The target is a JAB domain-containing protein from Bdellovibrionales: MSTAVCLSNSQLSFKYFQKYIKNDVEEVWVVALNSHKNPLKTQCIFKGTVDCCILHPRDIFRFAYKENASGIIIAHNHPSQYPQPSKEDVLITKKLKKASYFLNLPLIDHIIISATTYFSFADNGWPKNYSSSSSIKIGL

The starting binder is a nanobody of 116 residues: EVKLVESGGGLVQPGGSLRLSCAASGSSPILYVMGWYRQTPGKQRDLVADIDAAGSANYGDSVKGRFTISRDNTKNTVYLQMNSLKPEDTAVYYCYGEDLEDRRYWGQGTQVTVSS

Structure prediction before any mutation:
Amino acid sequence: MSTAVCLSNSQLSFKYFQKYIKNDVEEVWVVALNSHKNPLKTQCIFKGTVDCCILHPRDIFRFAYKENASGIIIAHNHPSQYPQPSKEDVLITKKLKKASYFLNLPLIDHIIISATTYFSFADNGWPKNYSSSSSIKIGL
Amino acid sequence: EVKLVESGGGLVQPGGSLRLSCAASGSSPILYVMGWYRQTPGKQRDLVADIDAAGSANYGDSVKGRFTISRDNTKNTVYLQMNSLKPEDTAVYYCYGEDLEDRRYWGQGTQVTVSS
């Protein structure tokens, strides 16, 4: 008997993607989800070296639309170390979150996986341009 | 040009509630992020809450559970429901926005005063 999988939180998503990511090289995986957050299909979208891991939104959303997804989760690994996002991870996540809004295909989470733990953007906050601001440029 | 107009500030007793509103005026492009910062004299502005166009919200630790941010994308308007207000919530509250090109916009500020 199989049990329906529901990827309702980052810990479940982490366990789900551990079955696919081998942690040898940097990979980007996407799961297409139905409206109940059950996986429809899971696919590796990109393999690359650490310095060349560039995600193109079109590749991700082409996959998601082919699967008639109601939402997606993206997973990406750091093969040798800490799951904390790089500057590039933050920038591409910001682009992907915006793209998902305009394409009406929610990005539920982006998780970064290391051997034993993970970082979830949904849990830790999606990247925005804000910071503790100075009082300069009020009203601009 | 994007212009942010706040309303709903004022004087309230501890334990009371206020609702702030901020609308982007004119034929503005969508503001992908909208939110609220607050500032007391002599301190930097601190995040109160923000929300993106998809509805993903962040809250400052001191307001979590008491304040709720929401937005109406059709009106390009953000709201802050402020419950269980405390004297330490007294500040000027600034509406904040980011457009799709990551340009930042600030309102003029509205005073919220919580005192008995």

Numbering runs sequentially along each chain and follows no antibody scheme. Every structure and every effect on binding here is computed, not measured.

The site has two main parts. A target helix presents the lysines K94, K97 and K98 beside the aromatic Y101 and F102, and a target loop presents G125, W126, K128, N129 and Y130. At the start, binder Y32, D52, A53 and L100 meet the helix, binder D50, Y96 and E98 meet the loop, and binder D102 reaches both. Each design is built on the best so far, called the baseline, and compared with it.

The first design is Y32D/V33W in CDR1, and its predicted affinity stands below that of the baseline. Binder Y32 lies against target K98 and Y101 and hydrogen-bonds to the backbone of K97, while binder V33 touches target K128. The variant cannot be placed reliably. Losing a ring at 32 or adding bulk at 33 could be responsible, and neither swap is kept.

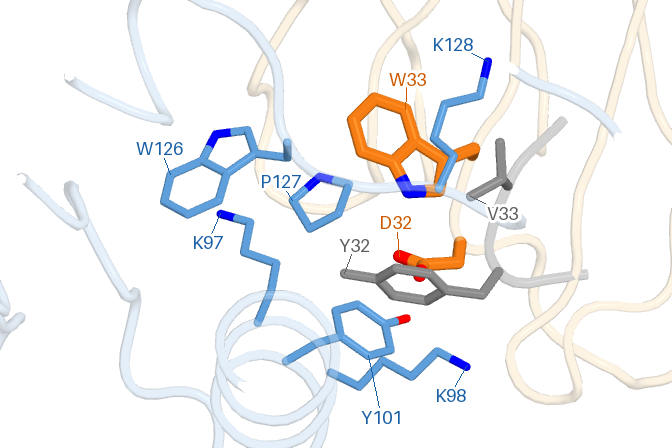
Y32D/V33W near target K97, K98, Y101 and K128, with old side chains gray, new ones orange and target residues blue. The close-ups each come from a single predicted structure, whose polar contacts are dashed; the discussion ignores those that don't recur across predictions.

Against the baseline, the R104I variant in CDR3 wins on predicted affinity by a wide margin. The arginine only grazes target N129, whereas isoleucine settles against it. The pose shifts: binder Y96 gains a hydrogen bond to the backbone of target Y130, and binder E98 meets target K128, although binder K64 now nears the like-charged target K137. A compact, uncharged side chain probably suits this lysine-rich site better than a long cation. R104I joins the baseline.

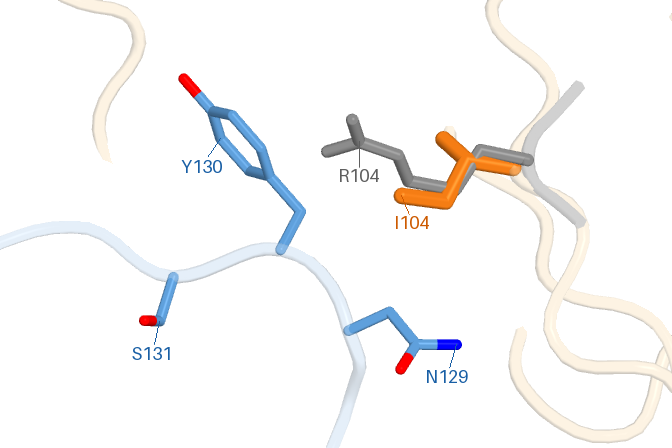
R104I beside target N129, Y130 and S131.

Engineered into the baseline, E101K in CDR3 is predicted to leave binding about the same. Neither side chain makes a lasting contact with the target, which probably explains why even a charge reversal is tolerated. The baseline keeps E101.

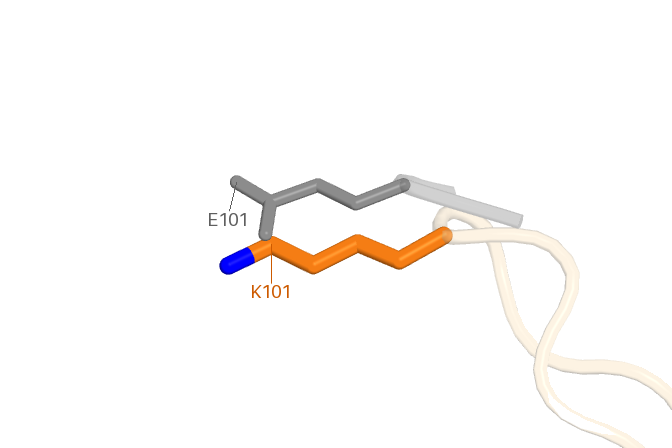
E101K, with no target residue close enough to be drawn.

For D50E in CDR2, the computed outcome is strongly negative for binding. Binder D50 forms a salt bridge with target K128, and the variant has no dependable pose. Glutamate keeps the charge and adds one methylene, so the likely lesson is that a salt bridge depends on reach as well as charge. D50 stays.

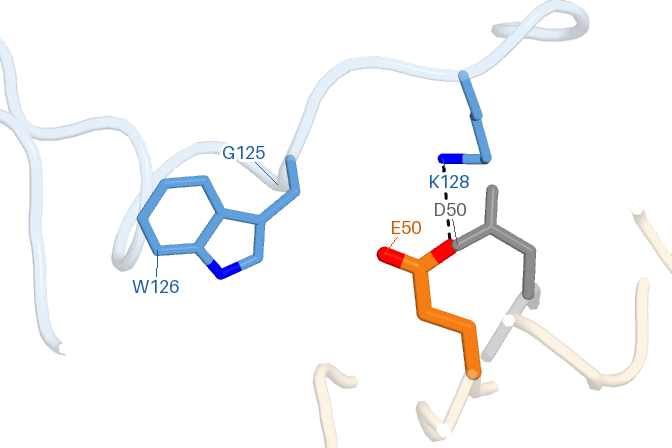
D50E beside target G125, W126 and K128.

Predicted affinity after A53Y/Y96I stands far below that of the baseline. Binder A53 in CDR2 rests on target Y101, and binder Y96 in CDR3 holds target Y130 by both packing and a hydrogen bond. The model finds no convincing arrangement for the variant. Tyrosine may crowd the helix, and isoleucine lacks the hydroxyl for that bond, but the effects cannot be separated. Both swaps are dropped.

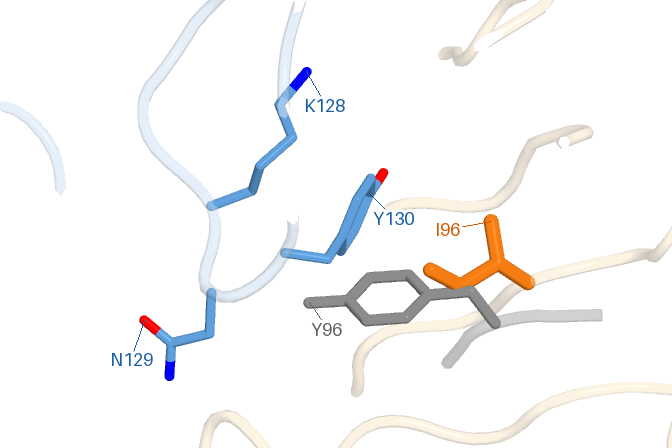
Y96I beside target K128, N129 and Y130.

Against the baseline, N58E in CDR2 loses on predicted affinity. The glutamate keeps the asparagine's contact with target G125 and adds a hydrogen bond to the W126 backbone and a salt bridge with K128. Elsewhere, however, binder S56 and Y96 lose their hydrogen bonds to target K97 and Y130, and binder E98 leaves target K128. The local gains appear to cost more than they return, so N58 stays.

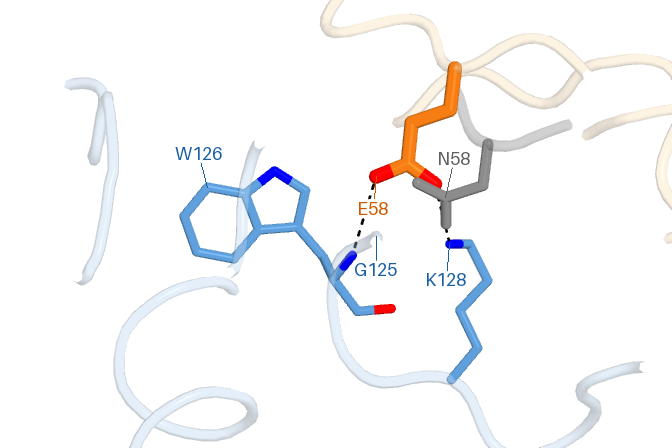
N58E beside target G125, W126 and K128.

Introduced into the baseline, E98Y in CDR3 greatly loosens predicted binding. Binder E98 fits against target K128 and N129 and hydrogen-bonds to both the backbone and the side chain of N129. The variant's placement is uncertain, but a bulky neutral ring presumably cannot reproduce those polar contacts. E98 is retained.

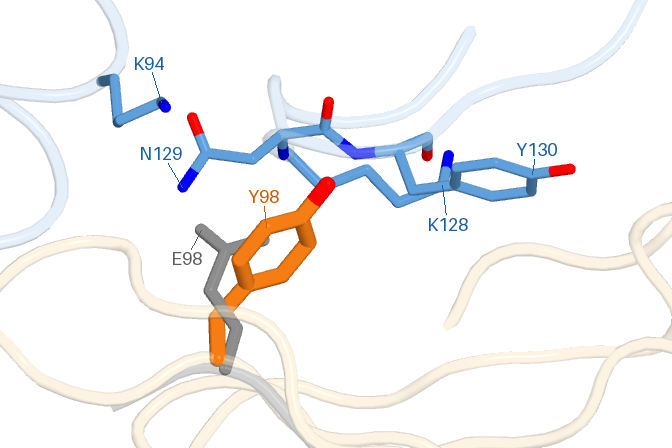
E98Y laid onto the earlier design's pose, near target K94, K128, N129 and Y130.

The computed outcome of Y32R is sharply negative for binding. The swap removes the ring lying against target K98 and Y101, and no trustworthy pose emerges. Arginine would also bring positive charge toward the helix lysines, a plausible further penalty. The baseline is unchanged.

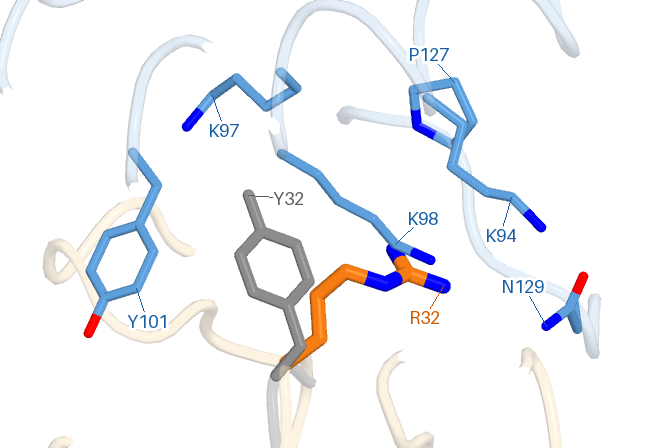
Y32R laid onto the earlier design's pose, near target K94, K97, K98 and Y101.

After N58G/Y96L, modelled affinity falls below that of the baseline. Glycine gives up the contact with target G125. Leucine still touches target Y130 but loses the hydrogen bond to its backbone, and binder E98 and I104 come away from target K128 and N129, respectively. Either swap could account for the loss, and neither is carried forward.

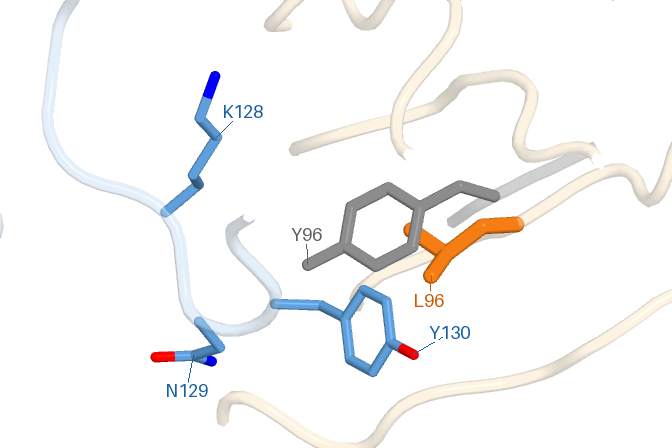
Y96L beside target K128, N129 and Y130.

Against the baseline, A54S/L100F wins on predicted affinity. In CDR3, binder L100 lies against target F102, while phenylalanine spreads across K98, Y101 and F102 and keeps the backbone hydrogen bond to K98. In CDR2, residue 54 only brushes target K97 and Y101 before and after. Binder E98 gains a salt bridge with target K94 but loses a hydrogen bond to N129, and binder Y32 loses its hold on target K97 and Y101. The broader aromatic contact is the likelier source of the gain, though it is not tested alone. Both swaps enter the baseline.

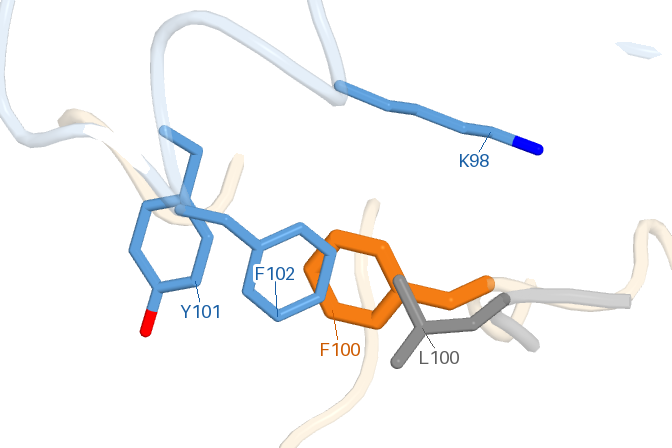
L100F beside target K98, Y101 and F102.

Built into this baseline, Y32W/V33L tightens predicted binding. Binder Y32 by now leans only on target K98, whereas tryptophan covers K97, K98 and Y101. Residue 33 hardly reaches target K128 in either form. Binder S54 now hydrogen-bonds to target K97 and touches Y101, and binder E98 trades its bridge to target K94 for the earlier hydrogen bond to N129. The wide indole plausibly suits a surface made of lysine stems and a tyrosine ring. Both swaps are carried forward.

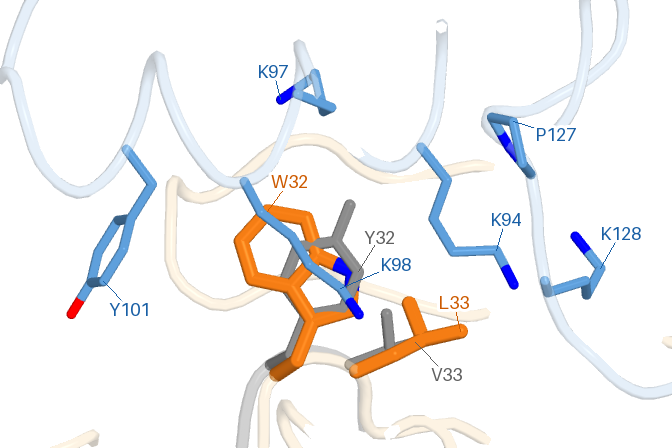
Y32W/V33L near target K97, K98, Y101 and K128.

For D50W, the computed outcome is negative for binding. Tryptophan lies against target G125 and K128 but cannot make the aspartate's salt bridge to K128. The bridge from binder D61 to target K137 also goes, as does the contact of binder S54 with target Y101. Added surface apparently does not make up for the lost charge pairing, and D50 stays.

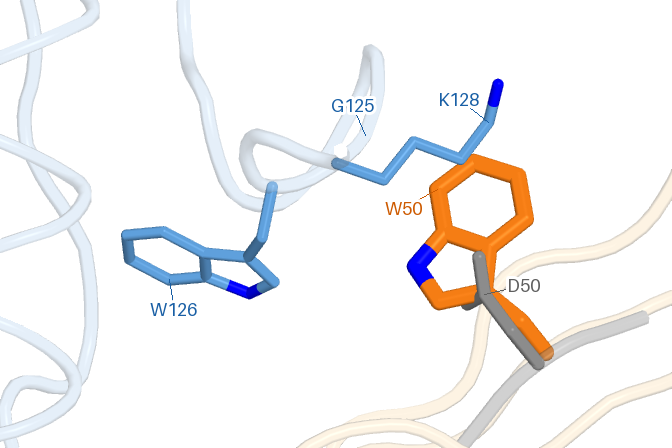
D50W beside target G125, W126 and K128.

Expected affinity after E98H stands well below that of the baseline. The glutamate's hydrogen bonds to target N129 are again at stake, and the model cannot settle on a pose. Histidine and tyrosine can both form hydrogen bonds, so their shared failure suggests that the charge or shape of glutamate matters. The swap is discarded.

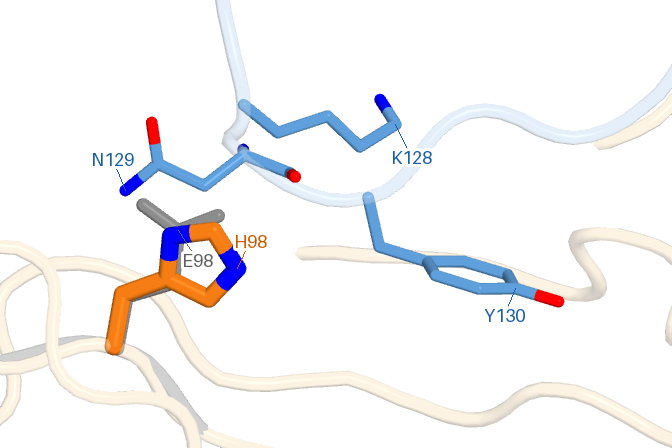
E98H laid onto the earlier design's pose, near target K128, N129 and Y130.

Against the baseline, S54D/F100V loses heavily on predicted affinity. Binder S54 engages target K97 and Y101, and binder F100 spans target K98, Y101 and F102. With no reliable structure for the variant, the cause remains open: valine may be too short for the aromatic patch, or aspartate may fit poorly beside target Y101. Neither is kept.

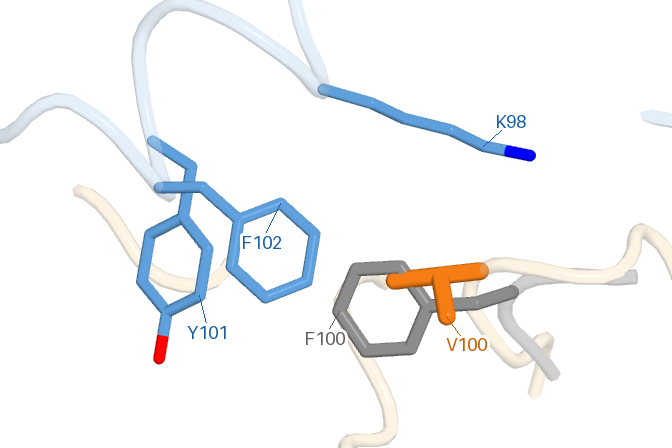
F100V beside target K98, Y101 and F102.

Placed in the baseline, W32L greatly weakens modelled binding. Leucine keeps only target K98 from the surface that tryptophan covers. Binder S54 and S56 lose their hydrogen bonds to target K97, and new contacts, including binder S56 with target W126 and binder E98 with target K94, do not compensate. This single swap suggests that position 32 needs a broad ring and that hydrophobicity alone is not enough. W32 stays.

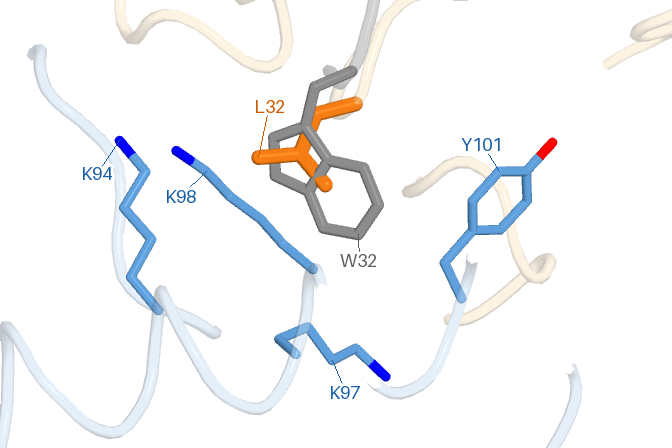
W32L beside target K94, K97, K98 and Y101.

The computed outcome of A53L/Y96H is strongly negative for binding. Leucine still meets target Y101, but histidine scarcely reaches target Y130 and loses the backbone hydrogen bond. Binder W32 leaves target K97 and K98 for W126, P127 and K128, which suggests a wider rearrangement. Either swap could drive it, and both are dropped.

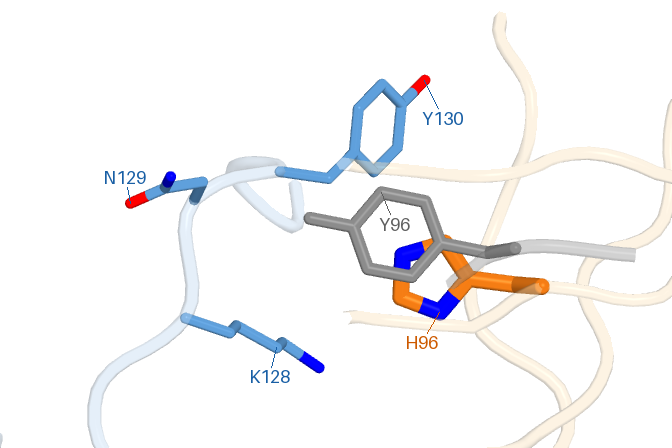
Y96H beside target K128, N129 and Y130.

The best design overall is Y32W/V33L/A54S/L100F/R104I. It is predicted to bind far better than the start, and its interface is modelled with confidence.

Its sequence is: EVKLVESGGGLVQPGGSLRLSCAASGSSPILWLMGWYRQTPGKQRDLVADIDASGSANYGDSVKGRFTISRDNTKNTVYLQMNSLKPEDTAVYYCYGEDFEDRIYWGQGTQVTVSS

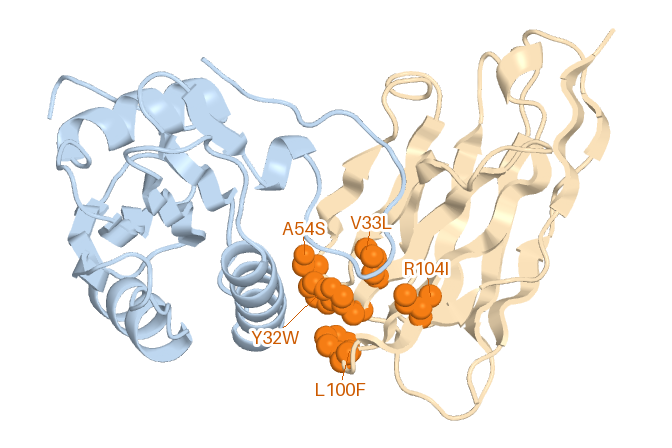
The whole final complex, with the target pale blue, the binder pale orange and the side chains that differ from the start as orange spheres.

At the target helix, the predictions favor broad aromatic side chains: tryptophan at binder position 32 over target K97, K98 and Y101, and probably phenylalanine at 100 over target K98, Y101 and F102. Short polar residues surround them, with binder D52, S54 and S56 engaging target K97, and binder D102 pairing with target K94 and K98.

At the target loop, they favor aspartate at binder position 50 for target K128, glutamate at 98 for target N129, and isoleucine at 104 against target N129 and Y130. Binder Y96 and the small A53 also look worth keeping, although both are changed only in paired swaps.

The predictions argue against arginine at binder positions 32 and 104, smaller side chains at 32, rings at 98, and longer or bulkier residues at 50. They also caution against adding an acid just because a lysine is near, as at binder position 58, where a new salt bridge comes with lost contacts elsewhere.